# Tuning a nanobody against a Thioflexithrix Rieske protein

The target was a Rieske domain-containing protein from Thioflexithrix psekupsensis.

Target sequence: MTQLDTDWLPLAELYQIPEQGCLFILVNDDLLLVGREGENVHCFEAKCPHLGYSLELGQVNGDSITCPFHKYRFSLKDGHCRNAICDNLTRYEVKIENQHAFVKFNR

Starting nanobody, numbered sequentially along the chain: QVQLQESGGGLVQAGGSLRLSCAASGGTSSILAMAWFRQAPGKAREFAAGIAVYSGATDYEDSVKGRFTISRDNAKNTMYLQMNSLKPEDTAVYYCAAQYIYYGGGFGDESQYDYWGKGTQVTVSS

A model of the two together, with the target as the first chain:
């Protein structure tokens, strides 16, 4: 057991991550939101930063997701809020090894 | 590796109630969503109700909305479907399903579910 093994947790196989839209997955009791652009995988906390509402029932439109409560729209590429003054989605570091995505928990 | 077992089906008169249970066992810690699907005689299987395990958010097919309530007891790894005001049109085999990945757009896309129970029969007589 090493510190490096504890820092990176399995996220998803690359083929499971859609290039249009996203997926949700539970990792280490955190609900994560995952998108992909080619070989670039993007991972965020699936929580609207405004009041912490879950994005599970948010509307997905290509490369964005809209929170169902106050309609804040976030980019699935970088997590930035596009239509209001709002904090960005919390972003996680991702790496790809052998067609598998891994997520880093910095704690 | 996940096993799903439905129970609670049976015969009931129109206007009556039933409560279905779906017990999950095996590697259940990664299940993100669970749902009930139903298949009436001679029809395709269709979504009835779904629930997000993490947030508790629910979704319902329109014809059951207001009559059916989906819920989950996380400590028991058991999902429930409370069915009230039952109609003969609700007669079907009810299947429990679970998915470990959720792609958005609600819980009604049958192709996204990884694990399925064997079903329980609900029969509503007039």
């Amino acid at each position: 057991m090493t510190q490096l093994d504890t820092d990176w947790l399995p996220l998803a196989e690359l083929y499971q991550i859609p290039e249009q839209g996203c997926l949700f997955i539970l990792v280490n009791d955190d609900l994560l939101l995952v998108g992909r652009e080619g070989e670039n995988v993007h991972c965020f906390e699936a929580k609207c930063p405004h009041l912490g509402y879950s994005l599970e029932l948010g509307q997905v439109n290509g490369d964005s997701i809209t929170c169902p409560f106050h309609k804040y729209r976030f980019s699935l590429k970088d997590g930035h809020c596009r239509n209001a003054i709002c904090d960005n989605l919390t972003r996680y570091e991702v790496k790809i090894e052998n067609q598998h995505a891994f997520v880093k928990f910095n704690r | 590796q996940v096993q799903l077992q439905e129970s609670g089906g049976g015969l009931v008169q129109a206007g009556g109630s039933l409560r279905l249970s779906c017990a999950a066992s095996g590697g259940t810690s990664s299940i993100l969503a669970m749902a009930w699907f139903r298949q009436a005689p001679g029809k395709a299987r269709e979504f009835a109700a779904g629930i997000a395990v993490y947030s508790g958010a629910t979704d319902y097919e329109d014809s059951v909305k207001g009559r059916f309530t989906i819920s989950r007891d996380n400590a028991k790894n058991t999902m429930y479907l409370q069915m009230n005001s039952l109609k003969p049109e609700d007669t079907a085999v009810y299947y429990c399903a679970a998915q470990y990945i959720y792609y958005g757009g609600g819980f009604g896309d049958e192709s996204q579910y990884d694990y399925w129970g064997k079903g329980t029969q609900v029969t509503v007589s007039s």

Every structure and binding effect described here was computed, not measured.

## Step 1: L32S

Leu32, in the binder's CDR1, packed against the target's Phe24, Ile25, Leu26 and Leu31. The thing to know about L32S is that it weakened the predicted interaction. The model found no reliable pose, probably because a small polar serine cannot cover that hydrophobic patch.

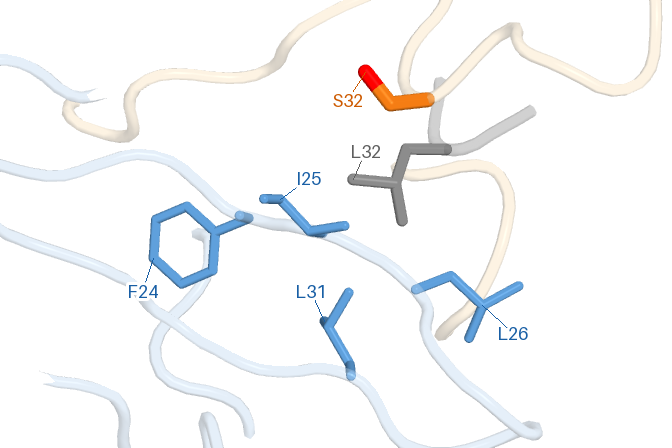
L32S beside target Phe24, Ile25, Leu26 and Leu31, with the old side chain gray, the new one orange and target residues blue. Each close-up shows one of several predicted models, with close polar atoms joined by dashes; the text counts only contacts that most of the models share.

## Step 2: A57L

The binder's Ala57, in CDR2, rested on the target's Leu57. Bearing A57L, the binder was predicted to bind about as strongly as the parent sequence, so alanine stayed. The leucine touched the same residue, while binder Tyr103 lost its hydrogen bond to the target's Gln16 backbone. Extra bulk apparently offered no net gain.

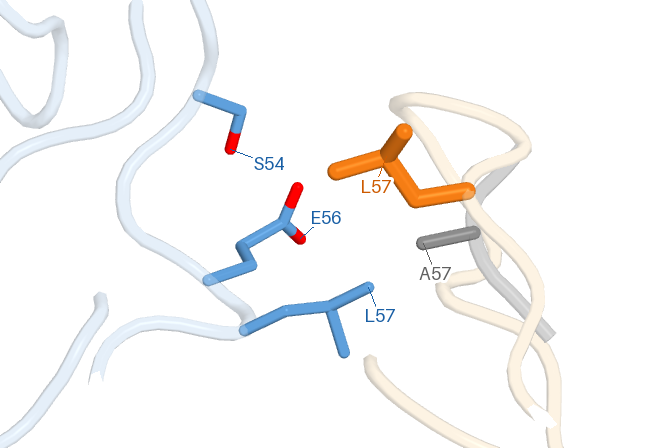
A57L with target Ser54, Glu56 and Leu57.

## Step 3: Y103F

Tyr103, in the binder's CDR3, hydrogen-bonded to the backbone of target Gln16 and lay against Pro18 and Leu23. With Y103F, affinity was expected to decrease. The complex became uncertain. Phenylalanine lacks only the hydroxyl, which suggests that the hydrogen bond mattered.

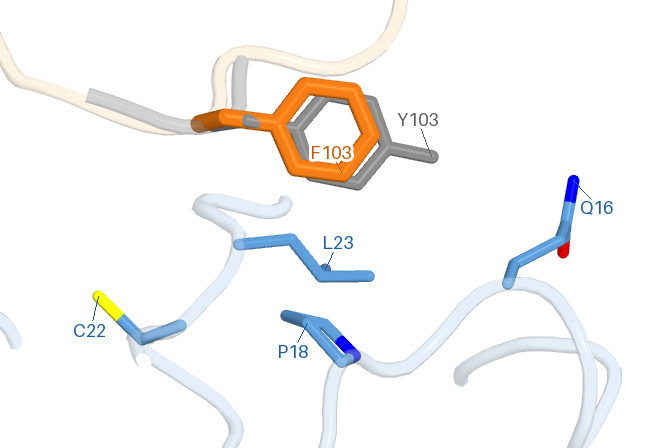
Y103F with target Gln16, Pro18, Cys22 and Leu23.

## Step 4: Q99G

The binder's Gln99, in CDR3, had no stable contact with the target. Q99G likely made a looser binder than the parent sequence, according to the prediction. No dependable pose emerged, and the contacts do not explain why.

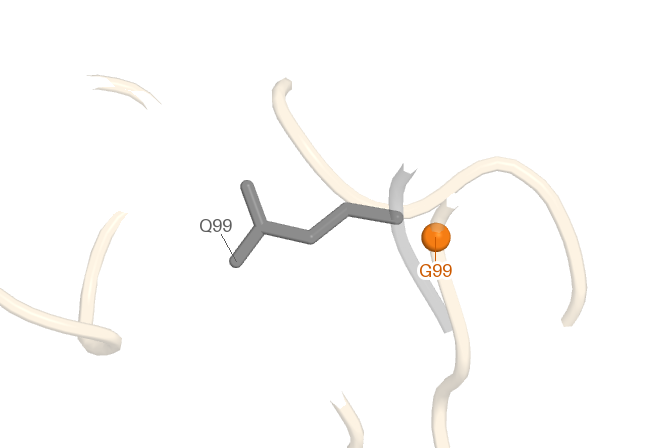
Q99G, with no target residue near enough to draw.

## Step 5: S55N

Ser55, in the binder's CDR2, hydrogen-bonded to target Glu56. S55N greatly weakened the modelled interaction and left the binder's placement unresolved. Asparagine can also donate hydrogen bonds, so its geometry may have been unsuitable.

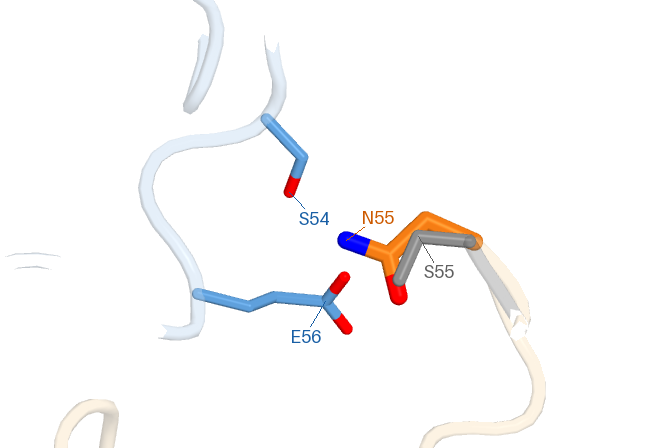
S55N laid onto the parent sequence's pose, with target Ser54 and Glu56.

## Step 6: Y102A

The binder's Tyr102, in CDR3, shared a backbone-to-backbone hydrogen bond with target Phe24, packed against Phe24 and Glu56, and hydrogen-bonded to the Glu56 backbone. Carrying Y102A, the binder was predicted to bind much less strongly, and it could not be placed with confidence. Alanine keeps the backbone groups, so losing the large side chain was the likely cause.

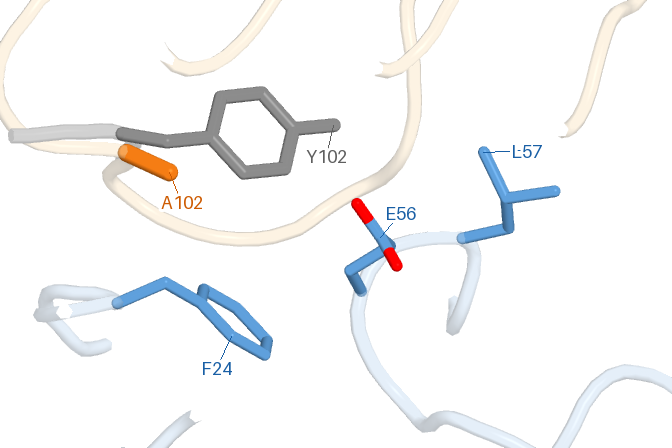
Y102A with target Phe24, Glu56 and Leu57.

## Step 7: Y103N

Y103N replaced the binder tyrosine that reached target Gln16, Pro18 and Leu23. Computed affinity fell sharply, and no convincing pose remained. Asparagine is polar, but probably too short to reach the Gln16 backbone or replace the ring's packing.

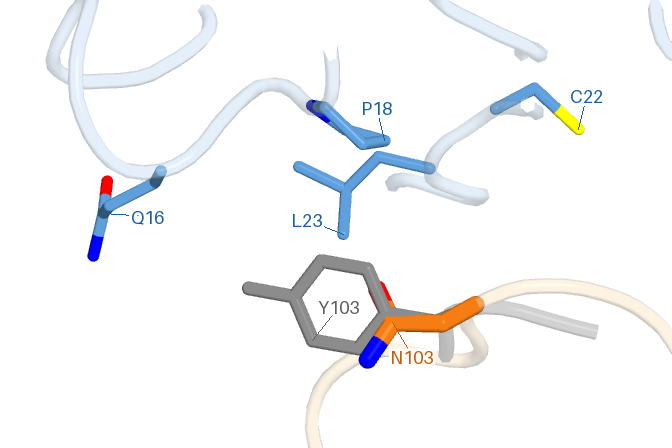
Y103N with target Gln16, Pro18, Cys22 and Leu23.

## Step 8: Y102E

Y102E put an acid in place of the binder ring lying against target Phe24 and Glu56. This made for a looser binder in the prediction, with no well-defined pose. Glutamate presumably packed poorly on Phe24, and its charge may have repelled Glu56.

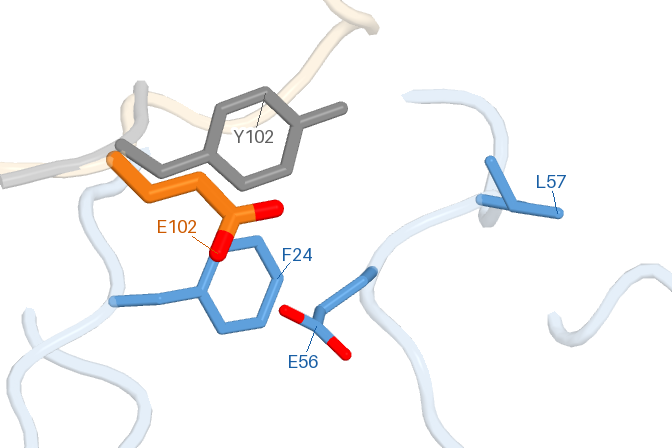
Y102E with target Phe24, Glu56 and Leu57.

## Step 9: L32F

L32F enlarged the binder side chain sitting on target Phe24, Ile25, Leu26 and Leu31. It weakened the predicted interaction, and the model could not settle on a pose. Since serine had also lost ground, this patch seemed to need leucine's size and shape as well as its hydrophobicity.

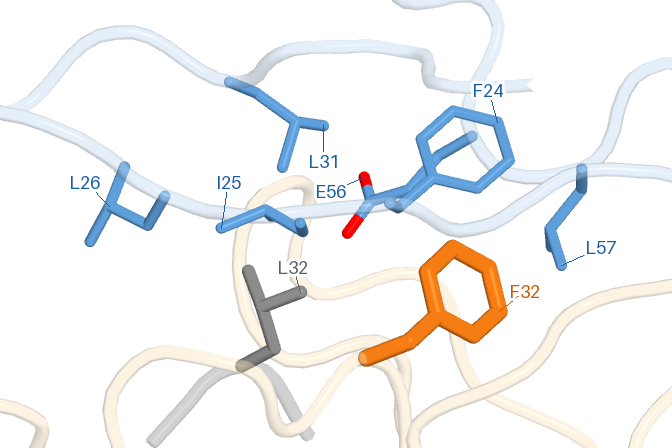
L32F with target Phe24, Ile25, Leu26, Leu31, Glu56 and Leu57.

## Step 10: G104P

The binder's Gly104, in CDR3, only grazed target Phe24. With G104P, the binder was predicted to bind more strongly, and this variant became the parent sequence. Proline packed against target Cys22, Phe24 and Val60. Binder Ile101 also gained contact with target Ile25, and binder Tyr103 added packing on Gln16. The proline ring probably covered unused hydrophobic surface, and may have stiffened the loop too.

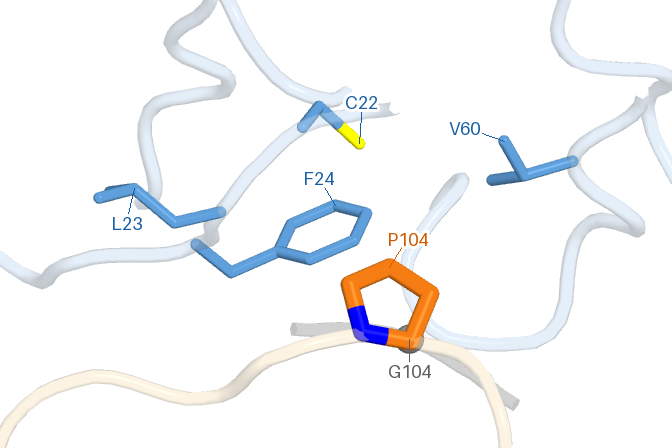
G104P with target Cys22, Leu23, Phe24 and Val60.

## Step 11: A52L

Ala52, in the binder's CDR2, made no consistent target contact. Under A52L, affinity was expected to increase, and the mutation joined G104P in the parent sequence. Leucine packed against target Glu56, while binder Tyr102 stopped doing so. The longer side chain plausibly fitted against the nonpolar stem of the glutamate.

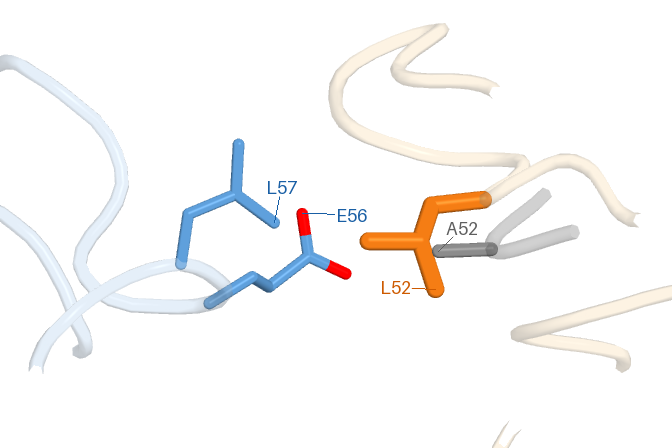
A52L with target Glu56 and Leu57.

## Step 12: Y102I

The binder's Tyr102 now packed against target Phe24 and retained their backbone hydrogen bond. Y102I likely gave a looser binder than the parent sequence, by the model's estimate. Isoleucine kept both contacts, so these do not account for the loss. Taken with alanine and glutamate, the result hinted at a preference for a broad aromatic side chain.

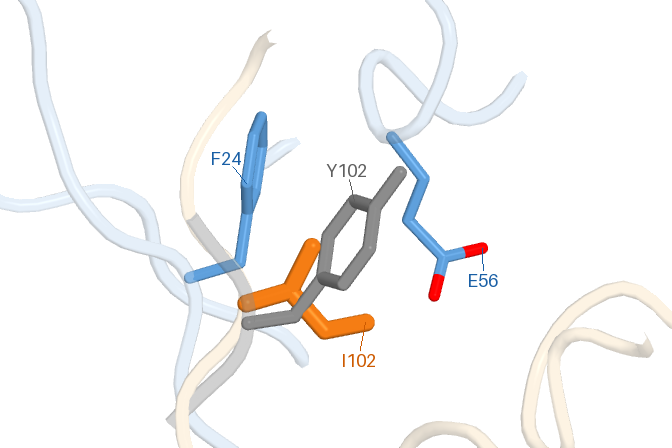
Y102I with target Phe24 and Glu56.

## Step 13: I101N

Ile101, in the binder's CDR3, lay against target Gln16, Leu23 and Ile25. The thing to know about I101N is that it severely weakened the computed interaction. Only the Leu23 contact survived. A polar amide was probably a poor match for this largely hydrophobic spot.

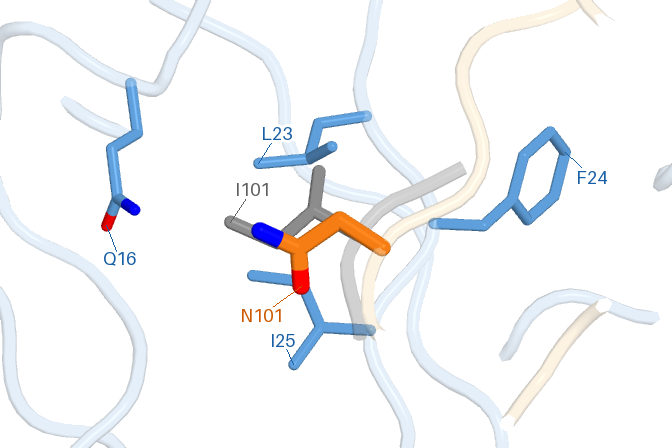
I101N with target Gln16, Leu23, Phe24 and Ile25.

## Step 14: S55L

By now, the binder's Ser55 hydrogen-bonded to target Glu56 through both backbone and side chain. Bearing S55L, the binder had roughly unchanged predicted strength, and serine was kept. Leucine traded those bonds for packing on target Ser54 and Leu57, while binder Tyr54 lost touch with target Leu31. The new packing may have offset the losses, something asparagine apparently could not manage in the starting design.

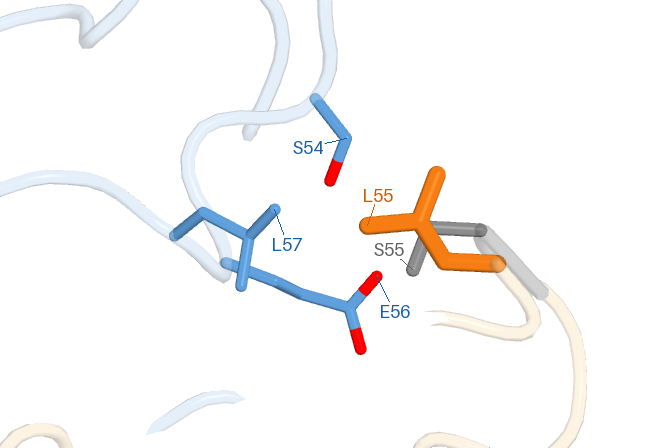
S55L with target Ser54, Glu56 and Leu57.

## Step 15: Y103N

Y103N was tried again, now alongside Pro104 and Leu52, with binder Tyr103 still bonded to the target's Gln16 backbone and touching Pro18 and Leu23. Predicted affinity dropped steeply. Asparagine merely brushed target Cys22 and Leu23, supporting the idea that this site needed tyrosine's reach and ring.

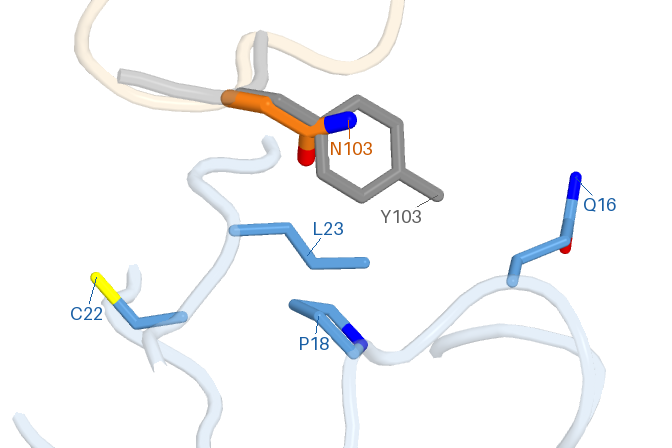
Y103N with target Gln16, Pro18, Cys22 and Leu23.

## Step 16: L52I

L52I swapped the binder leucine resting on target Glu56 for its isomer. The result was a looser binder in the model. Isoleucine still touched Glu56, but binder Ser55 lost its backbone hydrogen bond to that residue. Branching closer to the backbone may have nudged CDR2 out of position.

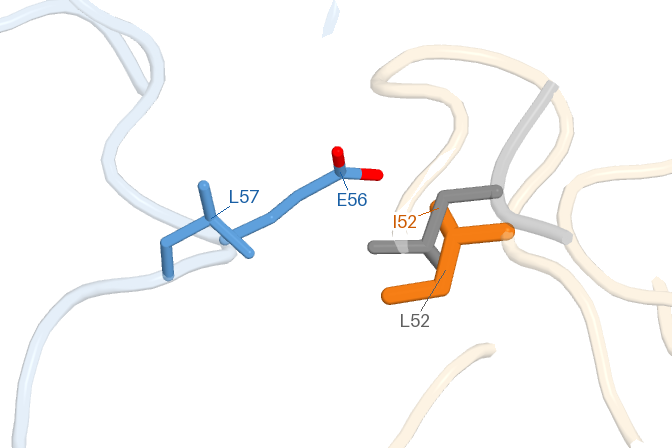
L52I with target Glu56 and Leu57.

## Step 17: Q99G

The binder's Gln99 still made no lasting target contact when Q99G was repeated on the current parent sequence. This time it strengthened the predicted interaction and was carried forward. Glycine made no stable contact either, so the contacts leave the gain unexplained. The reversal from step 4 suggests an indirect effect, perhaps on loop shape, that depended on Pro104, Leu52 or both.

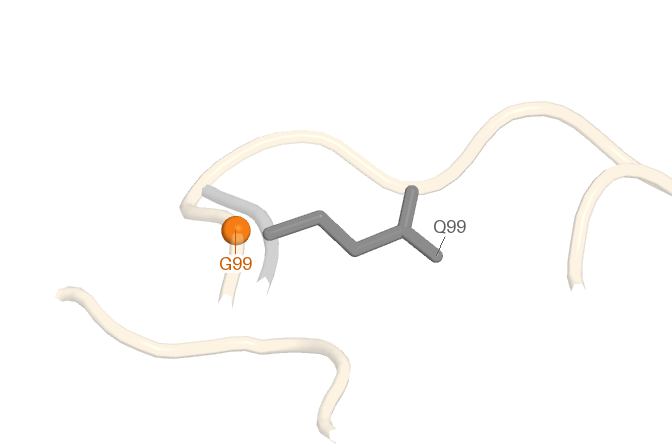
Q99G, with no target residue within drawing range.

## Step 18: P104G

P104G removed the binder proline lying against target Cys22, Phe24 and Val60. With glycine restored, the binder was predicted to bind less strongly, so proline stayed. Glycine only skimmed Phe24, and although binder Tyr102 regained its packing on target Glu56, that evidently did not compensate. Proline's benefit thus appeared in both directions.

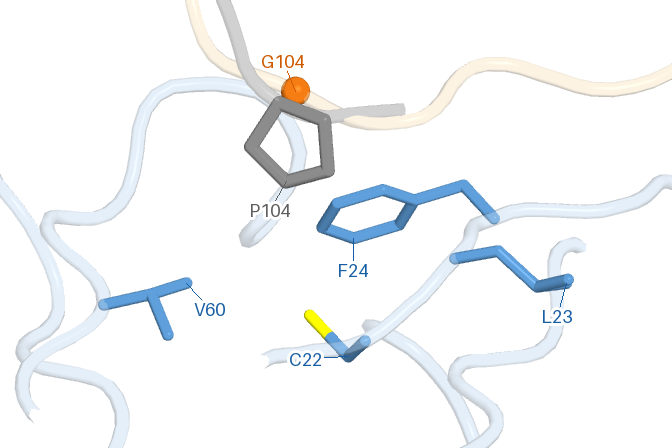
P104G with target Cys22, Leu23, Phe24 and Val60.

## What this target wants from a binder

The best design combined A52L, Q99G and G104P. It was predicted to bind far better than the starting nanobody, with a confidently modelled interface.

Final sequence: QVQLQESGGGLVQAGGSLRLSCAASGGTSSILAMAWFRQAPGKAREFAAGILVYSGATDYEDSVKGRFTISRDNAKNTMYLQMNSLKPEDTAVYYCAAGYIYYPGGFGDESQYDYWGKGTQVTVSS

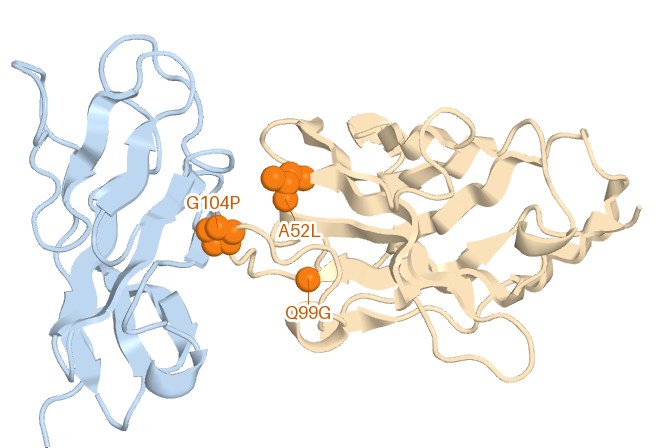
The final complex, with the target pale blue, the binder pale orange and the side chains that differ from the start as orange spheres.

The predictions favored well-fitted hydrophobic coverage of the target surface around Leu23 to Leu26. On the binder, that meant leucine at 32, isoleucine at 101 and proline at 104. They also favored two CDR3 tyrosines: Tyr102 against target Phe24, with a backbone hydrogen bond, and Tyr103 against target Pro18 and Leu23, with its hydroxyl reaching the Gln16 backbone.

In CDR2, the model preferred leucine at 52, against target Glu56, over alanine or isoleucine. Binder positions 55 and 57 tolerated leucine without benefit. Binder Tyr54 contacted target Leu26, Leu31 and Ser54, but was never varied. Glycine at binder position 99 was favored only with Leu52 and Pro104 present.

The predictions argued against small or polar replacements at binder positions 32 and 101 to 103, and against asparagine at 55. Even the mild-looking swaps L32F, Y103F and L52I lowered computed affinity, so shape and hydrogen bonding seemed to matter alongside hydrophobicity.